Substitutions in an antibody Fv against a YgjP-like metallopeptidase

The target was a YgjP-like metallopeptidase domain-containing protein from Bacillota.

Target sequence (residues cited without a prefix): MVCMREYNKERLRKAIELWYREEGVRIIKDRVEHYLKFYPVKPRSIKVKEQKRRWGSCTYYNDLLFNWRCIMAPLKVVDYIVVHEMTHMVHKDHSKNYWNFVSKIIPNYKEQKMWLKENGIIMDI

Starting Fv (heavy chain H: and light chain L:, each numbered sequentially): VH: EVQLVESGGGLVQPGGSLRLSCAASGYTISSYVIHWVRQAPGKGLEWVGYNYAPIDYTNYNEKFKGRFTISSDKSKNTAYLQMNSLRAEDTAVYYCSRQNYSGSLAYWGQGTLVTVSS VL: DIQMTQSPSSLSASVGDRVTITCRASQAIYRKLAWYQQKPGKAPKLLIYSASSLQTGVPSRFSGSGSGTDFTLTISSLQPEDFATYYCQEIYSDPYTFGQGTKVEIK

Predicted complex (target, then binder):
Amino acid sequence: MVCMREYNKERLRKAIELWYREEGVRIIKDRVEHYLKFYPVKPRSIKVKEQKRRWGSCTYYNDLLFNWRCIMAPLKVVDYIVVHEMTHMVHKDHSKNYWNFVSKIIPNYKEQKMWLKENGIIMDI
Amino acid sequence: EVQLVESGGGLVQPGGSLRLSCAASGYTISSYVIHWVRQAPGKGLEWVGYNYAPIDYTNYNEKFKGRFTISSDKSKNTAYLQMNSLRAEDTAVYYCSRQNYSGSLAYWGQGTLVTVSS
Amino acid sequence: DIQMTQSPSSLSASVGDRVTITCRASQAIYRKLAWYQQKPGKAPKLLIYSASSLQTGVPSRFSGSGSGTDFTLTISSLQPEDFATYYCQEIYSDPYTFGQGTKVEIK
């Protein structure tokens, strides 16, 4: 049984999480739309959901999935995450060609990659 | 009507250089991937590489990297294949092709013959 | 690099025959496969993309099937204009490799 103090804290956390999830859908889809013009292929679907141990993924059928928590990062880092997953529509692994493609869209992508390495684990409510 | 026309083929000596052009009409190259594919006489098709003009991205078959350079000029609506240090085995018909959104090669030029011989 | 193996290398058939050509990839390429037709002295022509999708302007007697590693091009009723060499190509990972070709000849 959750005491009244713990019950109210948990309700607040869930309300904040719902707001972030809703904003995450809006923001991430807007950024995907912005970057579509840089890609010679299109995603089959775009979904924003809870994911463990990753900020996003791209299936072999070009389904894009994003972790809603990524919107807790600066917009430039969100853009990096979006481009990272969208580039998997062109290159299926993290080869030299994959990063060359990323660099044509975000020349300073290493800054955002480093930010995620240093700050990614603490991005939570 | 979409058309691709290759030009610049011909006879060249080993060690020489040649630049092939792929002039596009009926569309602008600024939105599409242009591939280069070659075919030696009596042989199959071999992918050389592509240029994606919107971000000036180039992807090569590693076999040719360092000797061949793929580029485009949006203002001339033209893709290029610069071939250096040519060898007899580079003798082939060279095609340019525009991919569709699946990555498949939907439009082809007529090809231009490159002969590398003493 | 992905290797693409076509079978057979050549075949003879009569007008009206059902013709089947197979293509095997050395690793999974899912549905990232195209089929091309090439006649002597001509550029290749795209027939099938994404393993089974018919390119605009290609007759419905052509069909493609398969996913993963094993793919088939079928011509349901061979016509005189279908005598050509056929190539598969993987579009999964560079270099984008073609099969060695299958020559379809008149019997």

All structures and binding effects described here were computed rather than measured.

Variant 1. H:Y50H + H:I55V + L:Y30K sharply decreased predicted affinity. In the parent sequence, H:Ile55 lay against target Phe38, Phe101 and Lys104, L:Tyr30 rested on Tyr60, and H:Tyr50 grazed Val90 and His91. Smaller or more polar side chains may have weakened this packing, but the variant could not be placed reliably on the target.

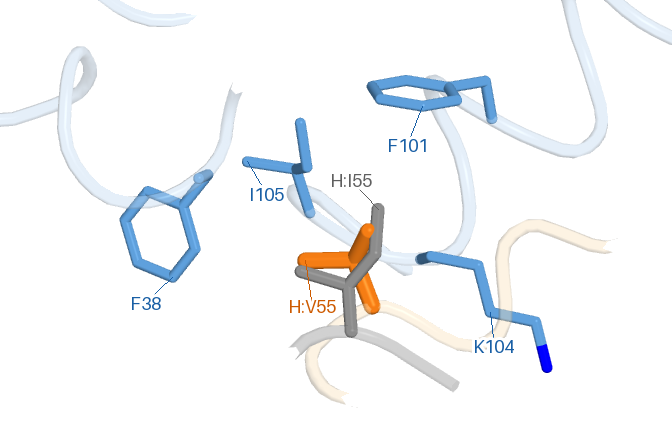
H:I55V overlaid on the parent's pose near Phe38, Phe101, Lys104 and Ile105, with the old side chain gray, the new one orange and target residues blue. Here and below, any dashes link polar atoms that lie close in one sampled model; the text goes by what most predictions agree on, which may be fewer bonds.

Variant 2. With H:Y50F + L:D94E, predicted affinity again decreased greatly. L:Asp94, in CDR-L3, had hydrogen-bonded to target Asn97, whereas the longer glutamate only brushed Asn97 and His91. H:Phe50 held no consistent contact. Glutamate may have overshot its partner, though the missing tyrosine hydroxyl could also have mattered.

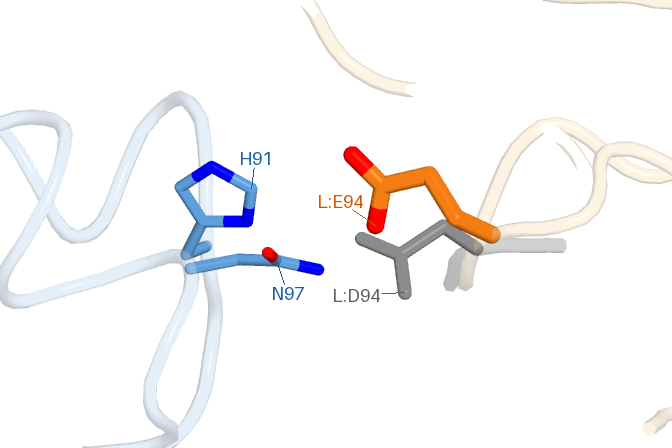
L:D94E beside target His91 and Asn97.

Variant 3. H:N59D + L:Y30K + L:Y96H brought a large decrease in predicted affinity. H:Asn59 had also hydrogen-bonded to target Asn97, and aspartate lacks its donor group. The aromatic contact of L:Tyr30 with Tyr60 and the faint one of L:Tyr96 with Val90 were altered too. No dependable pose emerged to show which mattered.

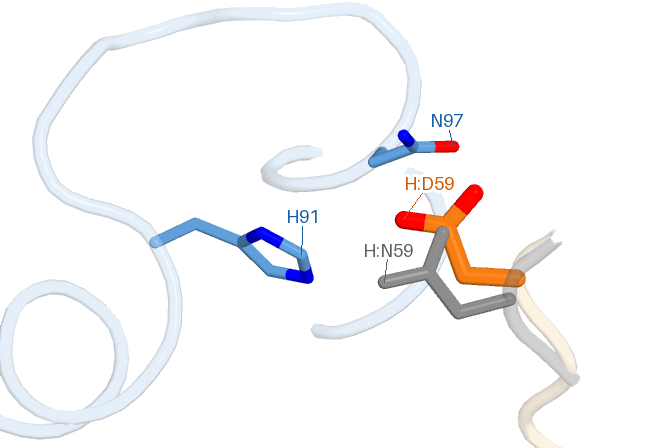
H:N59D overlaid on the parent's pose near target His91 and Asn97.

Variant 4. For H:Y52W + H:Y57F + L:Y30S, predicted affinity decreased steeply. In CDR-H2, H:Tyr52 had covered target Phe38, Tyr39, Pro40 and Phe101 and bonded to the Tyr39 backbone. H:Tyr57 had hydrogen-bonded to His91 and the Asn97 backbone while lying against Asn100, Phe101 and Lys104. Both hydroxyls disappeared, as did the ring facing Tyr60, and the binding mode became uncertain.

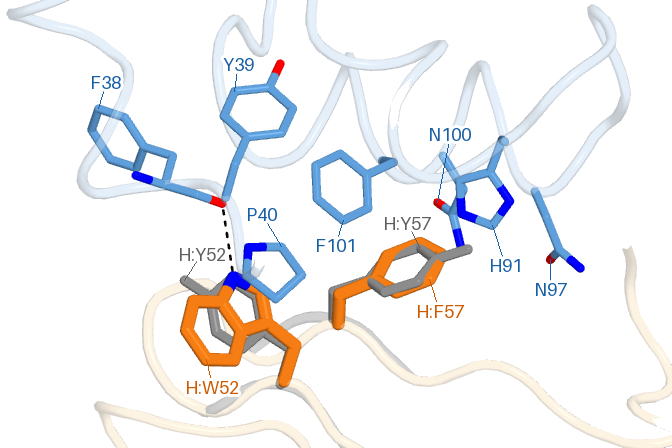
H:Y52W and H:Y57F among target Phe38, Tyr39, Pro40, His91, Asn97 and Phe101.

Variant 5. H:Y57R + H:N59D + L:Y96K also decreased predicted affinity severely, leaving no trustworthy pose. Charged groups replaced neutral ones that had met target His91, Asn97 and Val90. Charges are costly to bury, and arginine at H:57 might also have been repelled by Lys104.

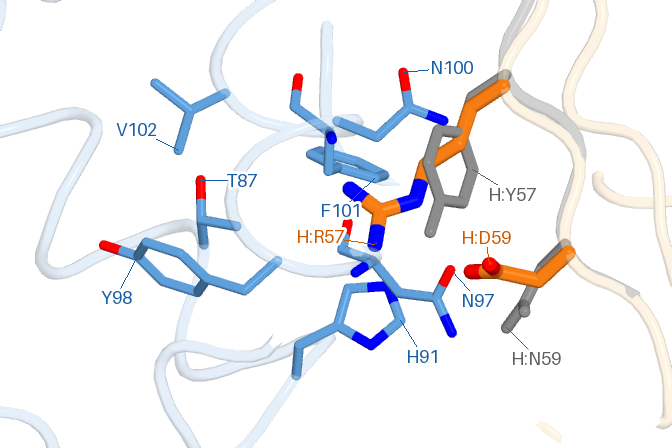
H:Y57R and H:N59D overlaid on the parent's pose near target His91, Asn97, Asn100 and Phe101.

Variant 6. H:Y52F left predicted affinity essentially unchanged. Phenylalanine gave up the backbone hydrogen bond and the Phe101 contact but still covered target Phe38, Tyr39 and Pro40, while H:Ile55 reached Ile105. The ring apparently mattered more than its hydroxyl. The parent sequence was retained.

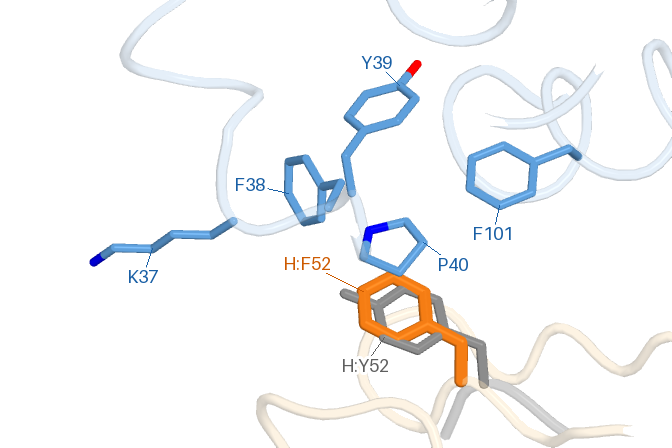
H:Y52F beside target Lys37, Phe38, Tyr39, Pro40 and Phe101.

Variant 7. H:V33A increased predicted affinity. Valine in CDR-H1 had pressed on target Pro40, which alanine scarcely reached. However, H:Gln99 gained a hydrogen bond to the Pro40 backbone, H:Tyr52 gained one to the Lys37 backbone, and H:Ile55 met Ile105. Framework H:Lys65 also no longer sat near the like-charged Lys96. Trimming the side chain may have let the target loop settle more favorably. This variant became the parent sequence.

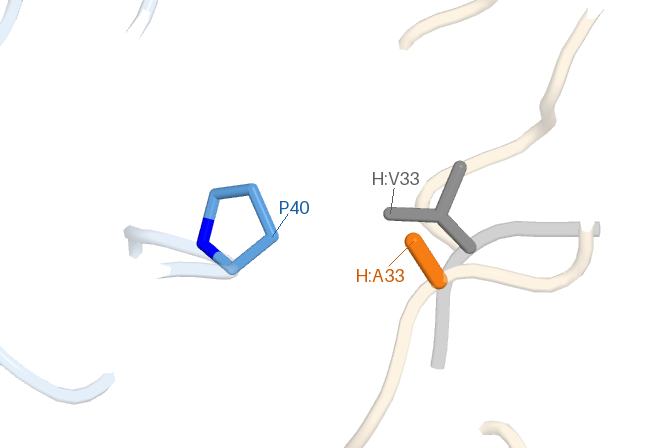
H:V33A next to target Pro40.

Variant 8. After H:Y52V + H:Y57L, predicted affinity decreased drastically, and no reliable pose remained. Aliphatic side chains could supply neither the flat surface that had covered target Phe38, Tyr39 and Pro40 nor the hydrogen bond to His91. Hydrophobic character alone seemed insufficient for this pair of positions.

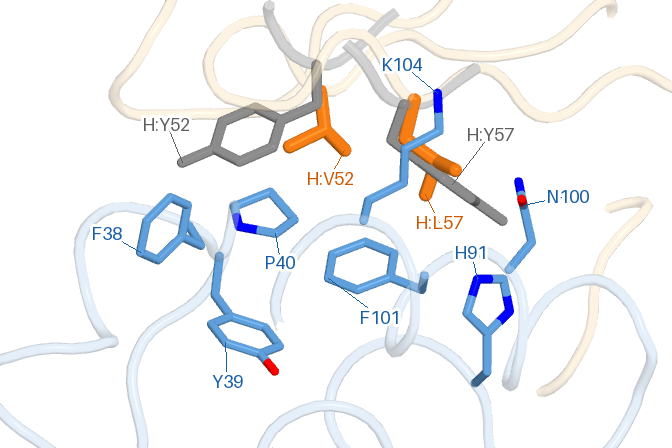
H:Y57L and H:Y52V among target Phe38, Tyr39, Pro40, His91 and Phe101.

Variant 9. H:Y101M made little difference to predicted affinity and was not kept. Like tyrosine, methionine at this CDR-H3 position lay against target Lys42, and it added Val41. The hydrogen bond to Lys42 joined two backbones, which probably explained the tolerance for another side chain.

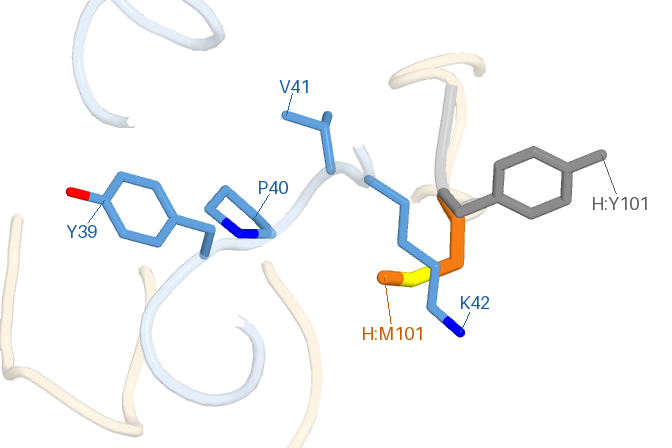
H:Y101M beside target Tyr39, Pro40, Val41 and Lys42.

Variant 10. With H:Y52F + L:R31E, predicted affinity increased, giving a new parent sequence. H:Phe52 kept its packing but lost both backbone hydrogen bonds. L:Glu31 lay against target Tyr61, as arginine had, while L:Lys32 exchanged a hydrogen bond to Asn62 for one to the Tyr60 backbone. A negative charge may have suited this lysine-rich target, especially as H:Y52F had been neutral earlier, but L:R31E was never tested alone.

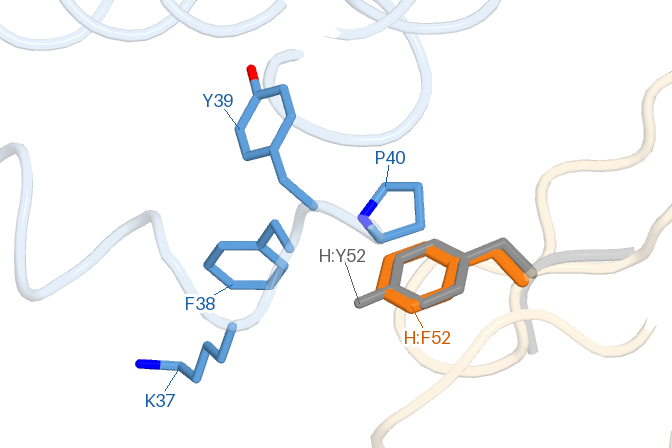
H:Y52F beside target Lys37, Phe38, Tyr39 and Pro40.

Variant 11. Predicted affinity held steady with H:P54V. Proline in CDR-H2 had only skimmed target Lys37, whereas valine packed against Phe38. The added nonpolar contact brought no clear benefit, so the parent sequence stood.

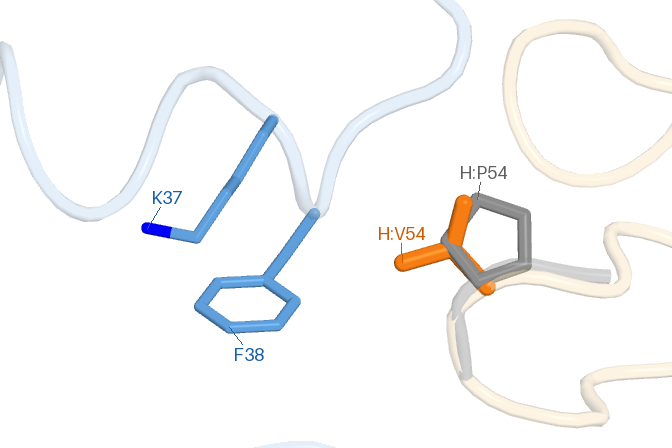
H:P54V near target Lys37 and Phe38.

Variant 12. L:D94T + L:Y96W decreased predicted affinity. Threonine lost the aspartate's hydrogen bond to target Asn97, and tryptophan, despite its size, did not maintain even the slight contact with Val90. As in variant 2, losing the Asn97 bond accompanied a decrease, although neither variant isolated it.

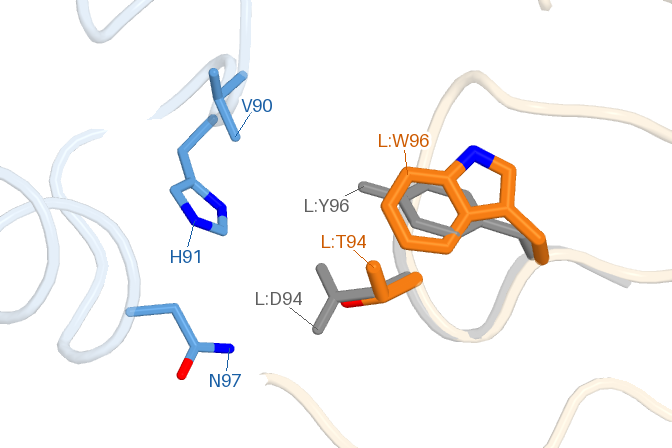
L:D94T and L:Y96W near target Val90, His91 and Asn97.

Variant 13. H:Y50I + H:Y57F caused a large decrease in predicted affinity and left the pose unresolved. Phenylalanine removed the hydroxyl that had bonded to target His91. H:Tyr50 had made only glancing contact with Pro40 and Val90, yet every variant replacing it fared much worse, so it may have supported the neighboring binder residues.

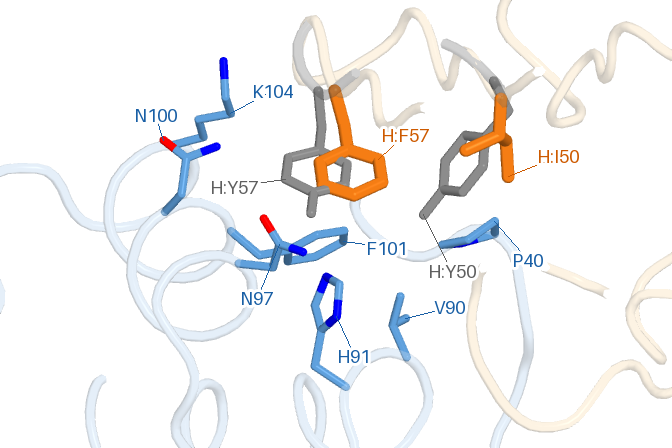
H:Y57F and H:Y50I among target Pro40, Val90, His91, Asn100 and Phe101.

Variant 14. H:N100D had no appreciable effect on predicted affinity and was set aside. Asparagine and aspartate both sat at the fringe of the interface, hardly reaching target Pro40, and the new charge found no partner.

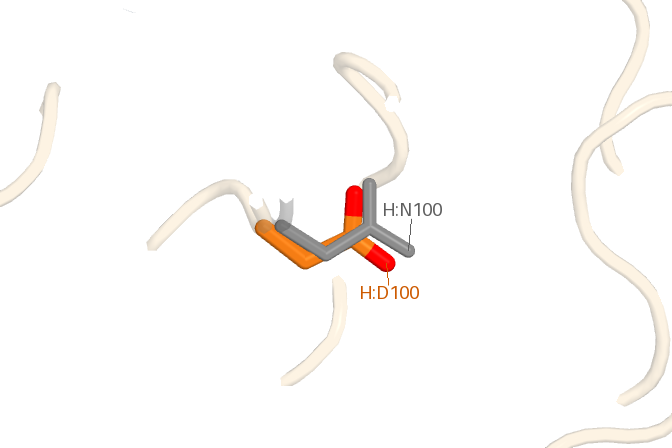
H:N100D, with no target residue close enough to be drawn.

Variant 15. For H:D56N + H:G103R + L:Y30N, predicted affinity decreased. Glycine in CDR-H3 had merely grazed target Val41, whereas arginine packed on Val90 and bonded to the Met89 and Val90 backbones. However, H:Asn56 lost the hydrogen bond from its backbone to Lys104, and L:Asn30 kept Tyr60 but lost Tyr61. These losses may have outweighed the gains, or the arginine may have carried its own cost.

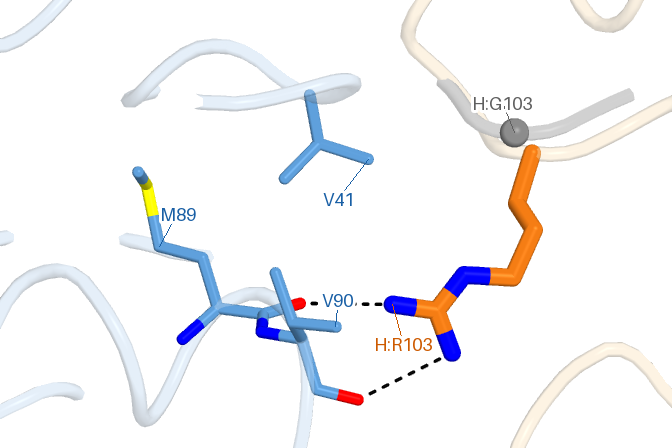
H:G103R near target Val41, Met89 and Val90.

Variant 16. H:P54V + H:N100D + H:S102N increased predicted affinity and became the parent sequence. H:Val54 again met target Phe38, H:Asp100 stayed peripheral, and H:Asn102 lost serine's faint contact with Val41. H:Tyr101 gained packing on Pro40, and L:Lys32 was no longer close to Lys92, possibly easing repulsion. The first two substitutions had each been neutral alone, pointing to either H:S102N or the combination. The new asparagine's contacts offered no explanation.

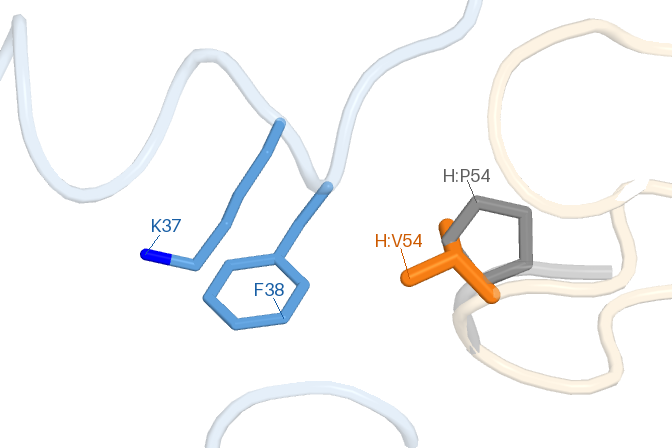
H:P54V beside target Lys37 and Phe38.

Variant 17. H:Y57T decreased predicted affinity dramatically. Threonine still touched target Phe101 but lost Asn100 and the hydrogen bond to His91. The bonds from H:Gln99 to Pro40 and from L:Asp94 to Asn97 also vanished, as did the packing of H:Tyr101 on Pro40. This single substitution suggested that the long aromatic side chain anchored the wider interface.

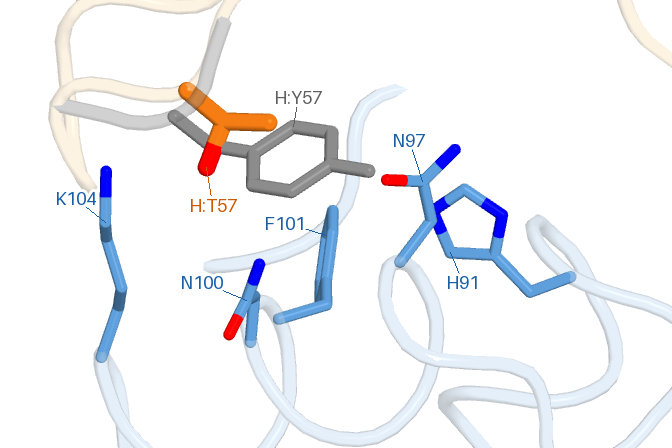
H:Y57T among target His91, Asn97, Asn100, Phe101 and Lys104.

The best design was variant 16, carrying H:V33A + H:Y52F + H:P54V + H:N100D + H:S102N + L:R31E. Its predicted affinity was far above that of the starting Fv, and its interface was modelled with confidence.

Final sequence: VH: EVQLVESGGGLVQPGGSLRLSCAASGYTISSYAIHWVRQAPGKGLEWVGYNFAVIDYTNYNEKFKGRFTISSDKSKNTAYLQMNSLRAEDTAVYYCSRQDYNGSLAYWGQGTLVTVSS VL: DIQMTQSPSSLSASVGDRVTITCRASQAIYEKLAWYQQKPGKAPKLLIYSASSLQTGVPSRFSGSGSGTDFTLTISSLQPEDFATYYCQEIYSDPYTFGQGTKVEIK

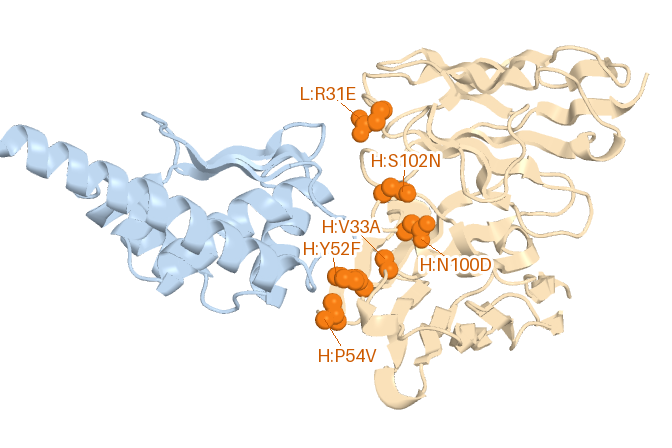
The final complex, with the target pale blue, the binder pale orange and side chains that differ from the start as orange spheres.

For this target, the predictions favored a largely aromatic and nonpolar CDR-H2. The clearest requirement was tyrosine at H:57, bonding to target His91 and packing on Asn100 and Phe101. Either phenylalanine or tyrosine served at H:52 over Phe38, Tyr39 and Pro40, beside H:Ile55 against Phe38, Phe101, Lys104 and Ile105. A small residue was preferred at H:33, with H:Gln99 and H:101 bonding to the backbone of the Pro40 to Lys42 loop. In the light chain, the best design kept tyrosines at L:30 and L:92 against Tyr60, glutamate at L:31 against Tyr61, and aspartate at L:94 for Asn97.

The predictions argued against shortening H:Tyr57 or removing both CDR-H2 rings at H:52 and H:57. Replacing H:Tyr50, H:Asn59, L:Tyr30, L:Asp94 or L:Tyr96 was also disfavored, though only ever in combination. Keeping positive charges away from the target's lysines appeared helpful, while extra contacts alone did not ensure higher predicted affinity.